The target was a DUF7793 domain-containing protein from Bacteroidota.

Target sequence: MKKQSFKYITIWTNDEHPDVLFSAYASKLEITLDIAHELIRSRLEFCDGKPMYVLIDFTNVKSVTKEARDYMNSPDGGLKGVLGGAFLSANVVATLFINLFLKVSPPVVPAKFFTNRVDALVWLQKIRIEKLEFA

Starting nanobody, numbered sequentially along its chain: QVQLQESGGGLVQSGGSLRLSCAASRNISDFLEMGWYRQAPGNQRELVASILGRDFTNYVDSVKGRFTISRDIAENTVYLQMNSLNPEDTAVYYCKGVTLEGYEPIPYWGKGTQVTVSS

The two are predicted to dock like this:
Amino acid sequence: MKKQSFKYITIWTNDEHPDVLFSAYASKLEITLDIAHELIRSRLEFCDGKPMYVLIDFTNVKSVTKEARDYMNSPDGGLKGVLGGAFLSANVVATLFINLFLKVSPPVVPAKFFTNRVDALVWLQKIRIEKLEFA
Amino acid sequence: QVQLQESGGGLVQSGGSLRLSCAASRNISDFLEMGWYRQAPGNQRELVASILGRDFTNYVDSVKGRFTISRDIAENTVYLQMNSLNPEDTAVYYCKGVTLEGYEPIPYWGKGTQVTVSS
């Protein structure tokens, strides 16, 4: 198990799921473009650039600017080194709308929002198993 | 803390069937994962079958169509039905359960049950 706290995010691993990065954002975070760059730099530093599945707790995020969202969803930016992403949100309604948007405008990697930690981890493991089966 | 106890192992002739049971000391409805692993002498422990969450099952290729994993929430028990057994299935079979404590997946293992398939 490895754990590190950065300025805006805490990131850790677990030996049971060694290819999953667990992360939680700082409280009341308003994600601007500069903060988004730092978030991605922190993740890439933590995993030494190794591709990973990510579980990100968005519960504490207050807002995300359009520029930050675009960067975080870009293949050479926020999705660099991401095999798939599960995102936790406390807001059921927002989660439904975000997942509908992802269906209409899908990212280059699998991504889905959840309100439940077990469901998020089960989904990540399901997509990992399905990828290995077809690889 | 979770305790897992396997039962149902034994000696069986090739072509026979066995049903393994794994009784958990806690409610299994909250488990992230439950499954069966096996280890033959001189080999690494390998996955045989698993259930992720409620009903997503996964099998190693060598047992597909022959083995079925299932669970009974009321009995806090996971089963492995093993049909068409062959000598290559001979191993110690281990039950594994994974709980989620906060964001920490915590694995628990049973002590194992021997399955021996004679030719």

All structures and binding effects described here were computed, not measured.

With P105V in round 1, the nanobody's predicted association with the target improved. The proline, in CDR3, had rested against target residues N14, E16, H17 and F22, and valine kept the same neighbours, so the contacts did not explain the gain. A branched side chain, or a backbone freed from the proline ring, may have fitted the site more comfortably. This variant became the incumbent, the design on which further mutations were made.

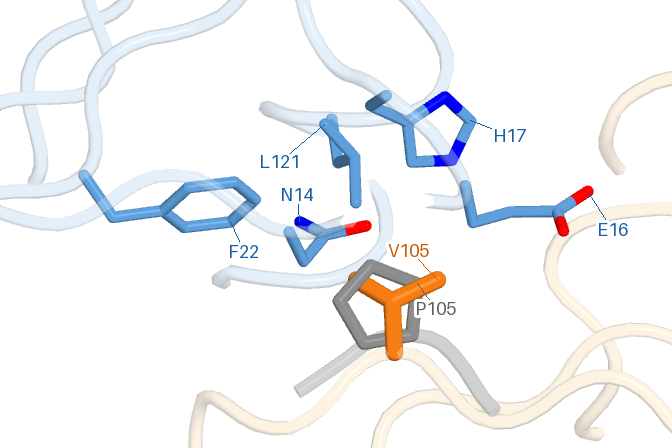
P105V beside target N14, E16, H17 and F22, with the old side chain in gray, the new one in orange and target residues in blue. Only one of the repeated predictions is pictured each time, with dashes for its possible hydrogen bonds; only those that persist from model to model count as bonds in the text.

Round 2 tried G53E in CDR2, and the prediction was a large setback. Glycine had only grazed target V122, yet with glutamate the nanobody could no longer be placed reliably on the target. Glycine needs little room and allows unusual backbone angles, so a longer, charged residue may have crowded the target helix or distorted the loop. The mutation was dropped.

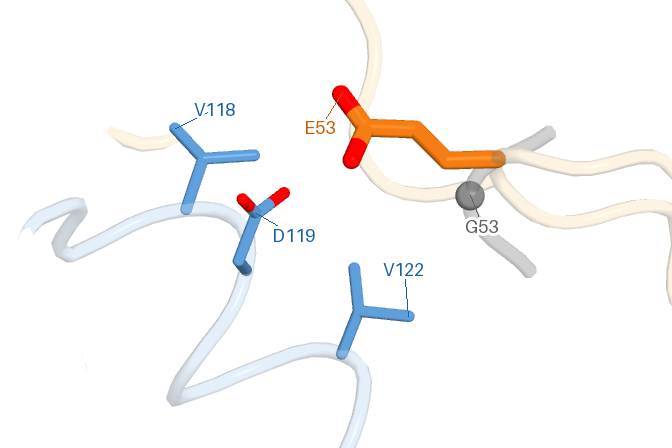
G53E, overlaid on the earlier design's pose, near target V118, D119 and V122.

Carrying L32V/N58R in round 3, the nanobody was predicted to bind more readily. In CDR1, L32 had leaned on target V118 and L121, whereas the shorter valine met L121 and V122. In CDR2, N58 had hardly reached target I129 and E133, but arginine lay against I129, as the long aliphatic stem of its side chain allows. Binder L52 also gained contact with target V122 and K126. The loops seemed to have settled closer along the target helix, although neither mutation could be credited alone. Both were carried forward.

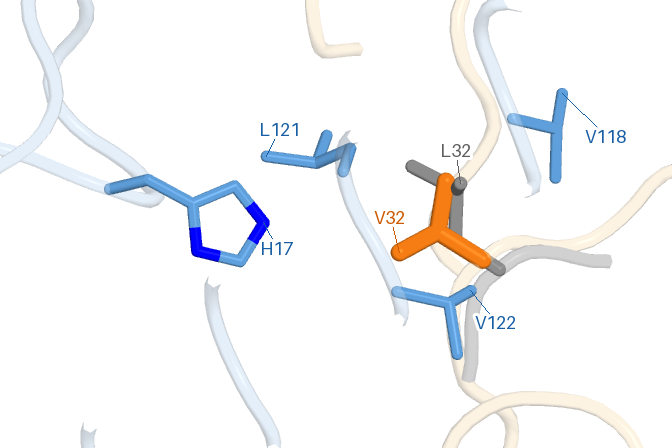
L32V among target H17, V118, L121 and V122.

In the F56M/R58Y/L100P/G102P variant of round 4, the modelled hold on the target was far weaker. No dependable binding arrangement emerged. In the incumbent, F56 had covered target K126 and I129, R58 had adjoined I129, L100 had lain across R117, V118 and L121, and the backbone of G102 had hydrogen-bonded to R117. Proline restricts the backbone and lacks an amide hydrogen, so the two prolines may have reshaped CDR3, but the CDR2 mutations could also have been responsible. The incumbent stayed.

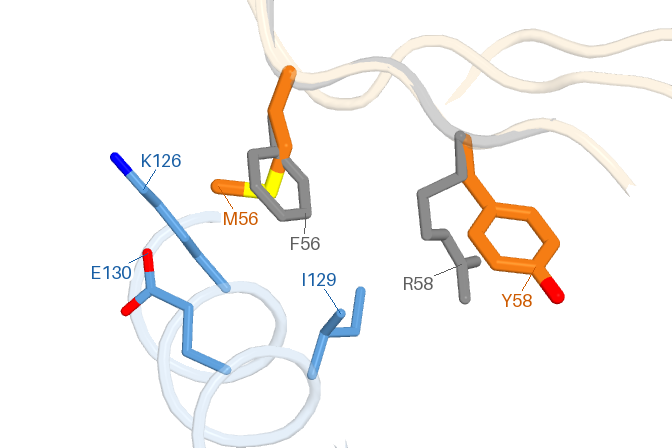
F56M and R58Y, superimposed on the earlier design's pose, with target K126, I129 and E130.

Round 5 set L52K/G53D/L100W/G102K against the incumbent, and predicted binding was much weaker. Binder L52 had sat against target V122, Q125 and K126, with G53 at the edge of V122, while binder L100 and G102 had engaged the region around target R117. The variant had no trustworthy pose from which to read new contacts. Placing three charges and a bulky ring against a partly hydrophobic helix plausibly brought both crowding and a cost for stripping water from the charged groups. None of the mutations was kept.

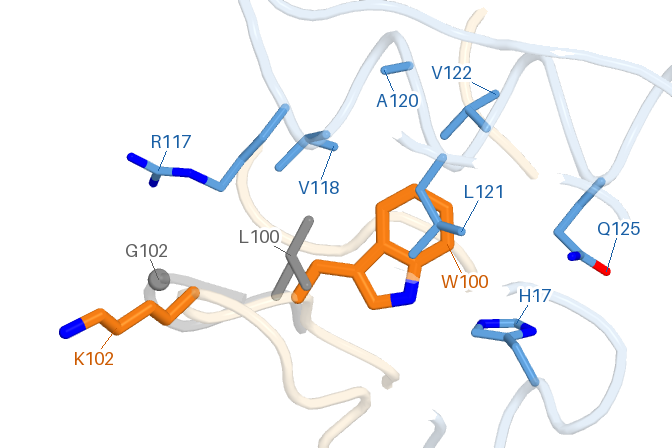
L100W and G102K, laid onto the earlier design's pose, near target R117, V118, L121 and V122.

With L100Y alone in round 6, the computed association seemed to hold. Like leucine, tyrosine touched target R117 and L121, but it left V118 and reached target F22 and L55 on the strands. Binder V32 picked up target V118, while binder Y103 lost its hydrogen bond to target D57 and its packing against D57 and L88. The gains and losses may have cancelled, a reminder that a larger side chain can win contacts at a neighbour's expense. The incumbent kept its leucine.

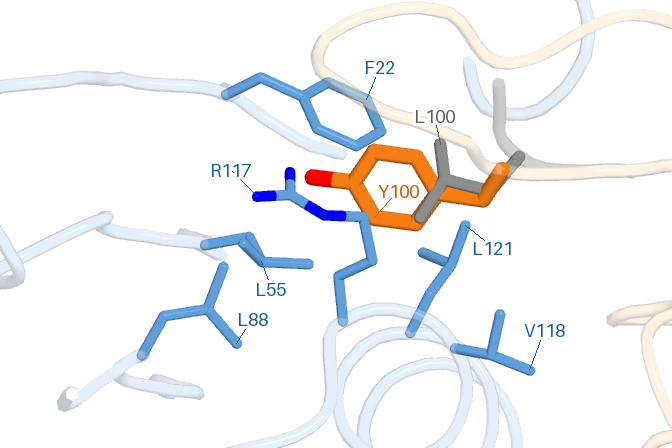
L100Y with target F22, L55, R117, V118 and L121.

The predicted result for D30S/L52A/L100W/Y103L in round 7 was a severe setback. D30, in CDR1, had only brushed target V118, but binder L52 and L100 had both pressed on the helix. Binder Y103 had nestled among target W12, F22, D57, L88 and R117, hydrogen-bonding to D57 and, through the backbone, to W12. The variant could not be positioned with confidence. Trimming two contact residues while enlarging another may have spoiled the match in shape, and the set was discarded.

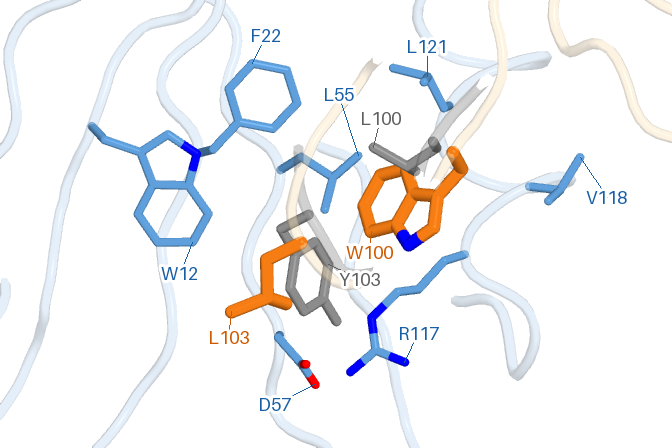
Y103L and L100W beside target W12, F22, D57, R117 and L121.

Given D30F in round 8, the nanobody was expected to bind about as before. Phenylalanine merely skimmed target V118, just as aspartate had. A hydrophobic ring generally pays off when it is buried, and this CDR1 position appeared too peripheral for that. The incumbent was unchanged.

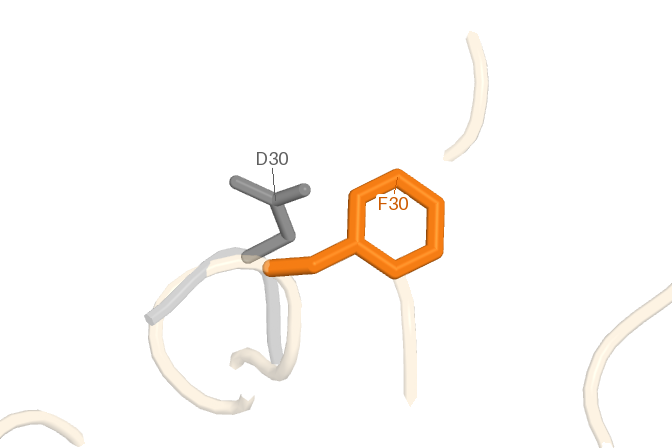
D30F, with no target residue close enough to be drawn.

In the L52Q variant of round 9, the predicted grip on the target was far weaker. Leucine had fitted against target V122, Q125 and K126, and with glutamine no convincing complex was found. The two side chains are similar in size, which suggested that this CDR2 site needed a nonpolar surface against the target's valine and the aliphatic parts of its neighbours. Losing L52 might therefore have contributed in rounds 5 and 7 too. Leucine was retained.

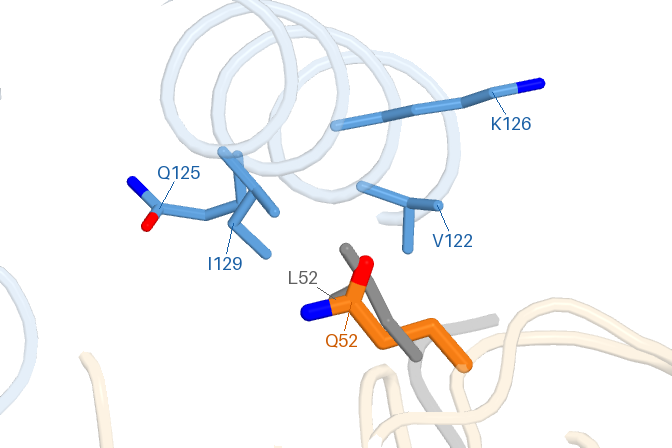
L52Q, overlaid on the earlier design's pose, facing target V122, Q125, K126 and I129.

Compared with the incumbent, F31K/V98A in round 10 was computed to bind much more weakly. F31 in CDR1 had made only glancing contact with target V118, as had V98 in CDR3 with target E16 and H17, yet the variant had no reliable placement. Such light contacts did not account for the loss. One or both hydrophobic residues may instead have supported the nanobody's own loops. The pair was rejected.

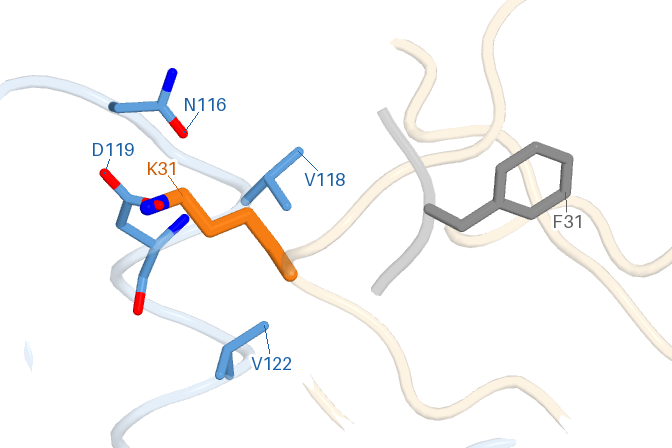
F31K, superimposed on the earlier design's pose, near target N116, V118, D119 and V122.

With V32M/Y103I in round 11, the modelled association deteriorated. Methionine preserved valine's contacts with target L121 and V122. Isoleucine kept the packing and backbone hydrogen bond with target W12 and reached M1, but gave up F22, D57, L88 and R117. Nearby, binder L100 came away from target L121, and binder G102 lost its backbone hydrogen bond to target R117. This pointed to a loosened CDR3, although the two mutations were not tested separately. Neither was adopted.

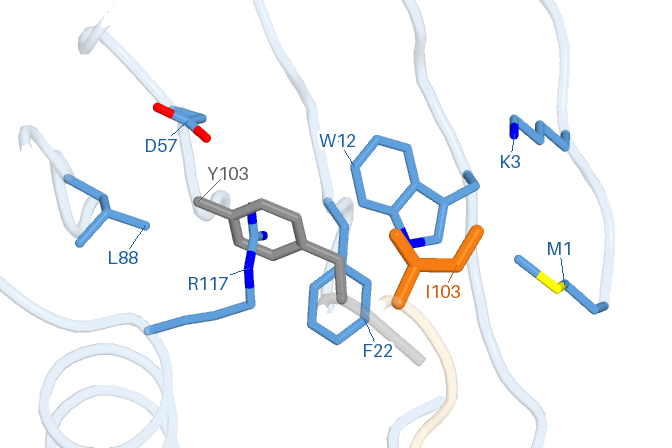
Y103I among target M1, W12, F22, D57, L88 and R117.

For D30R in round 12, the prediction amounted to a neutral change. Arginine, like aspartate, stayed at the fringe of target V118. Since neither an aromatic ring nor a reversed charge had mattered, binder position 30 seemed to contribute little to the interface. D30 remained.

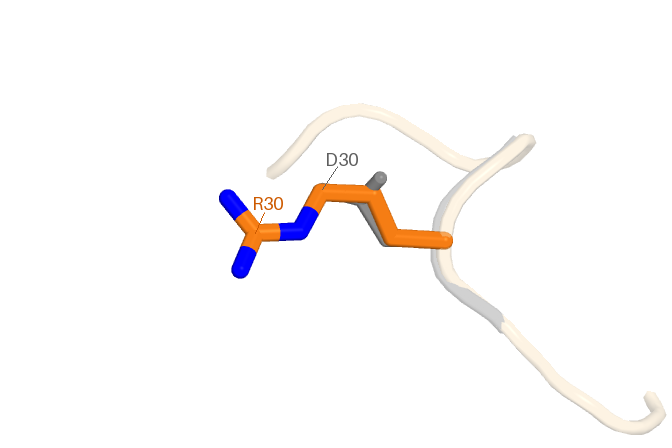
D30R, shown without target residues because none lay near enough.

Bearing R54G/T57L/L100Y/Y103Q in round 13, the nanobody was predicted to bind the target more readily. CDR2 positions 54 and 57 had no steady target contact before or after, but binder D55, between them, gained a salt bridge to target K126, perhaps through a change in loop shape. Y100 kept leucine's partners, target R117, V118 and L121, instead of reaching the strands as in round 6. Q103 retained only the packing against target W12. Binder E104 met target M1, and binder V105 exchanged target N14, E16 and H17 for L121 while staying on F22.

Because L100Y alone had been neutral, the gain presumably came from the other mutations or from the combination. The new salt bridge and the more hydrophobic setting of V105 may have outweighed what position 103 surrendered. All four mutations passed into the new incumbent.

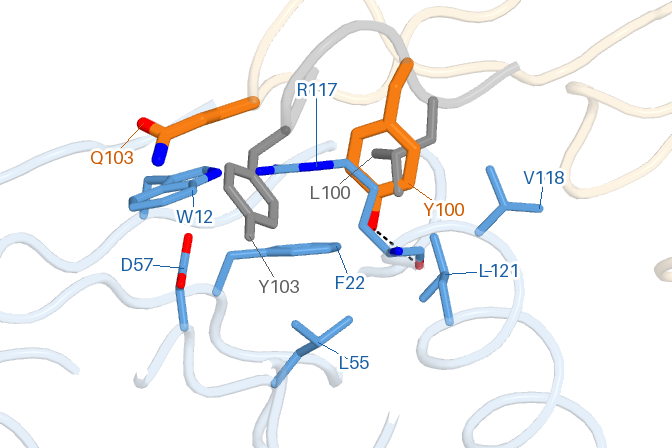
Y103Q and L100Y with target W12, F22, D57, R117, V118 and L121.

In the V32L/R58H/Y100L/V105P variant of round 14, the computed hold on the target was weaker. Three of these mutations restored starting residues. L32 added target V118, L100 kept tyrosine's partners, and P105 left target L121 to return to N14, E16 and H17, with a backbone hydrogen bond to N14. H58 stayed on target I129 and hydrogen-bonded to E133. Elsewhere, binder E104 gained a hydrogen bond to target W12, but binder L52 lost target V122 and K126, and binder E33 came close to the similarly charged target E16. Poorer packing and repulsion may have cost more than the new hydrogen bonds repaid. The incumbent stood.

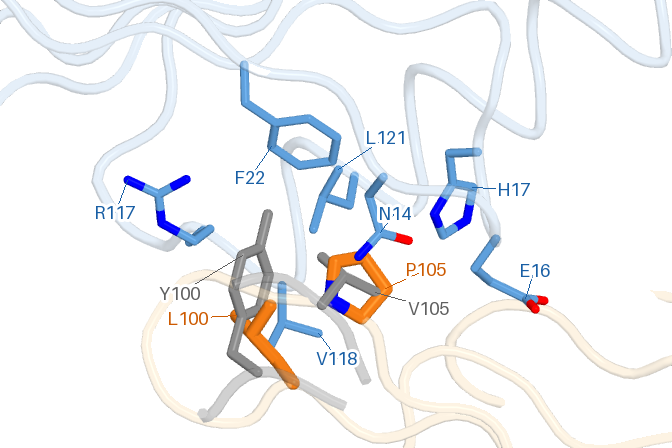
V105P and Y100L beside target N14, E16, H17, F22, R117 and L121.

Against the incumbent, Y100L/V105I in round 15 was far weaker in predicted binding. L100 touched target R117 and V118 but no longer L121. I105 kept target F22 and L121 while spreading onto the polar N14, E16 and H17. The salt bridge from binder D55 to target K126 disappeared, as did the contact of binder E104 with target M1. Isoleucine's extra carbon may have shifted how the nanobody sat, but its effect could not be separated from the loss of tyrosine. Both mutations were set aside.

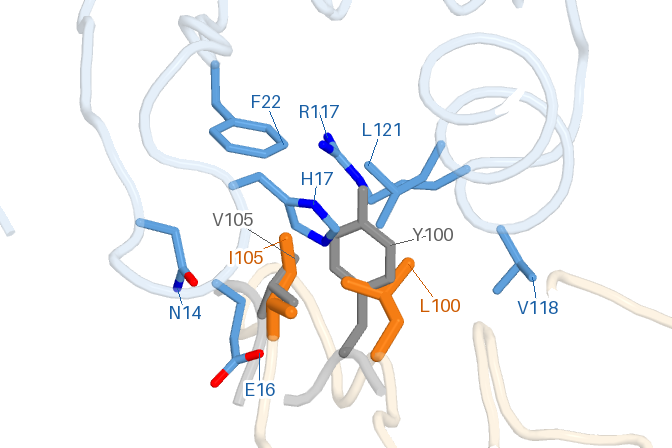
V105I and Y100L near target N14, E16, H17, F22, V118 and L121.

The best design was that of round 13, predicted to bind far better than the starting nanobody. It carried L32V/R54G/T57L/N58R/L100Y/Y103Q/P105V, and its interface was modelled with confidence.

Final sequence: QVQLQESGGGLVQSGGSLRLSCAASRNISDFVEMGWYRQAPGNQRELVASILGGDFLRYVDSVKGRFTISRDIAENTVYLQMNSLNPEDTAVYYCKGVTYEGQEVIPYWGKGTQVTVSS

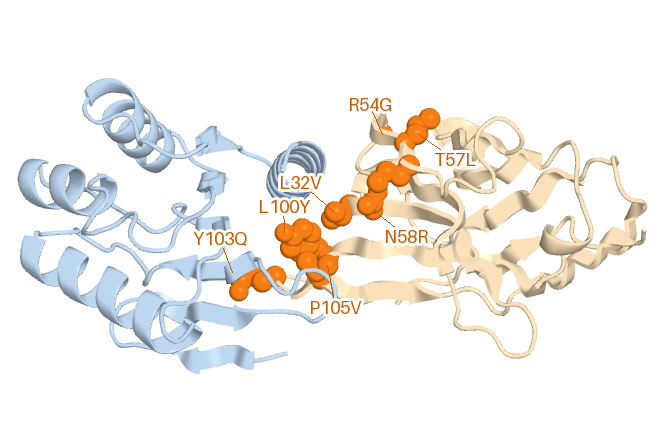
The whole final complex, with the target in pale blue, the binder in pale orange and side chains that differ from the start as orange spheres.

The predictions favored a binder that laid nonpolar surface along the target helix from R117 to I129. On the nanobody, this meant tyrosine or leucine at 100, valine at 32, leucine at 52, phenylalanine at 56 and a long side chain such as arginine at 58. Single mutations gave the clearest support for L52 and for valine over proline at 105, which ended up against target F22 and L121. Salt bridges from binder D55 to target K126 and from binder K96 to target E16 complemented the packing. Binder position 103 stayed against target W12, where glutamine sufficed in the winning combination, while position 30 accepted very different side chains.

The predictions argued against a polar replacement for binder L52 and an acidic one for G53. With less certainty, because the mutations came in groups, they also disfavored proline or tryptophan at 100, replacing G102, leucine or isoleucine at 103, isoleucine at 105, and changing F31 and V98 together. Overall, they seemed to reward a snug fit along the helix more than additional hydrogen bonds.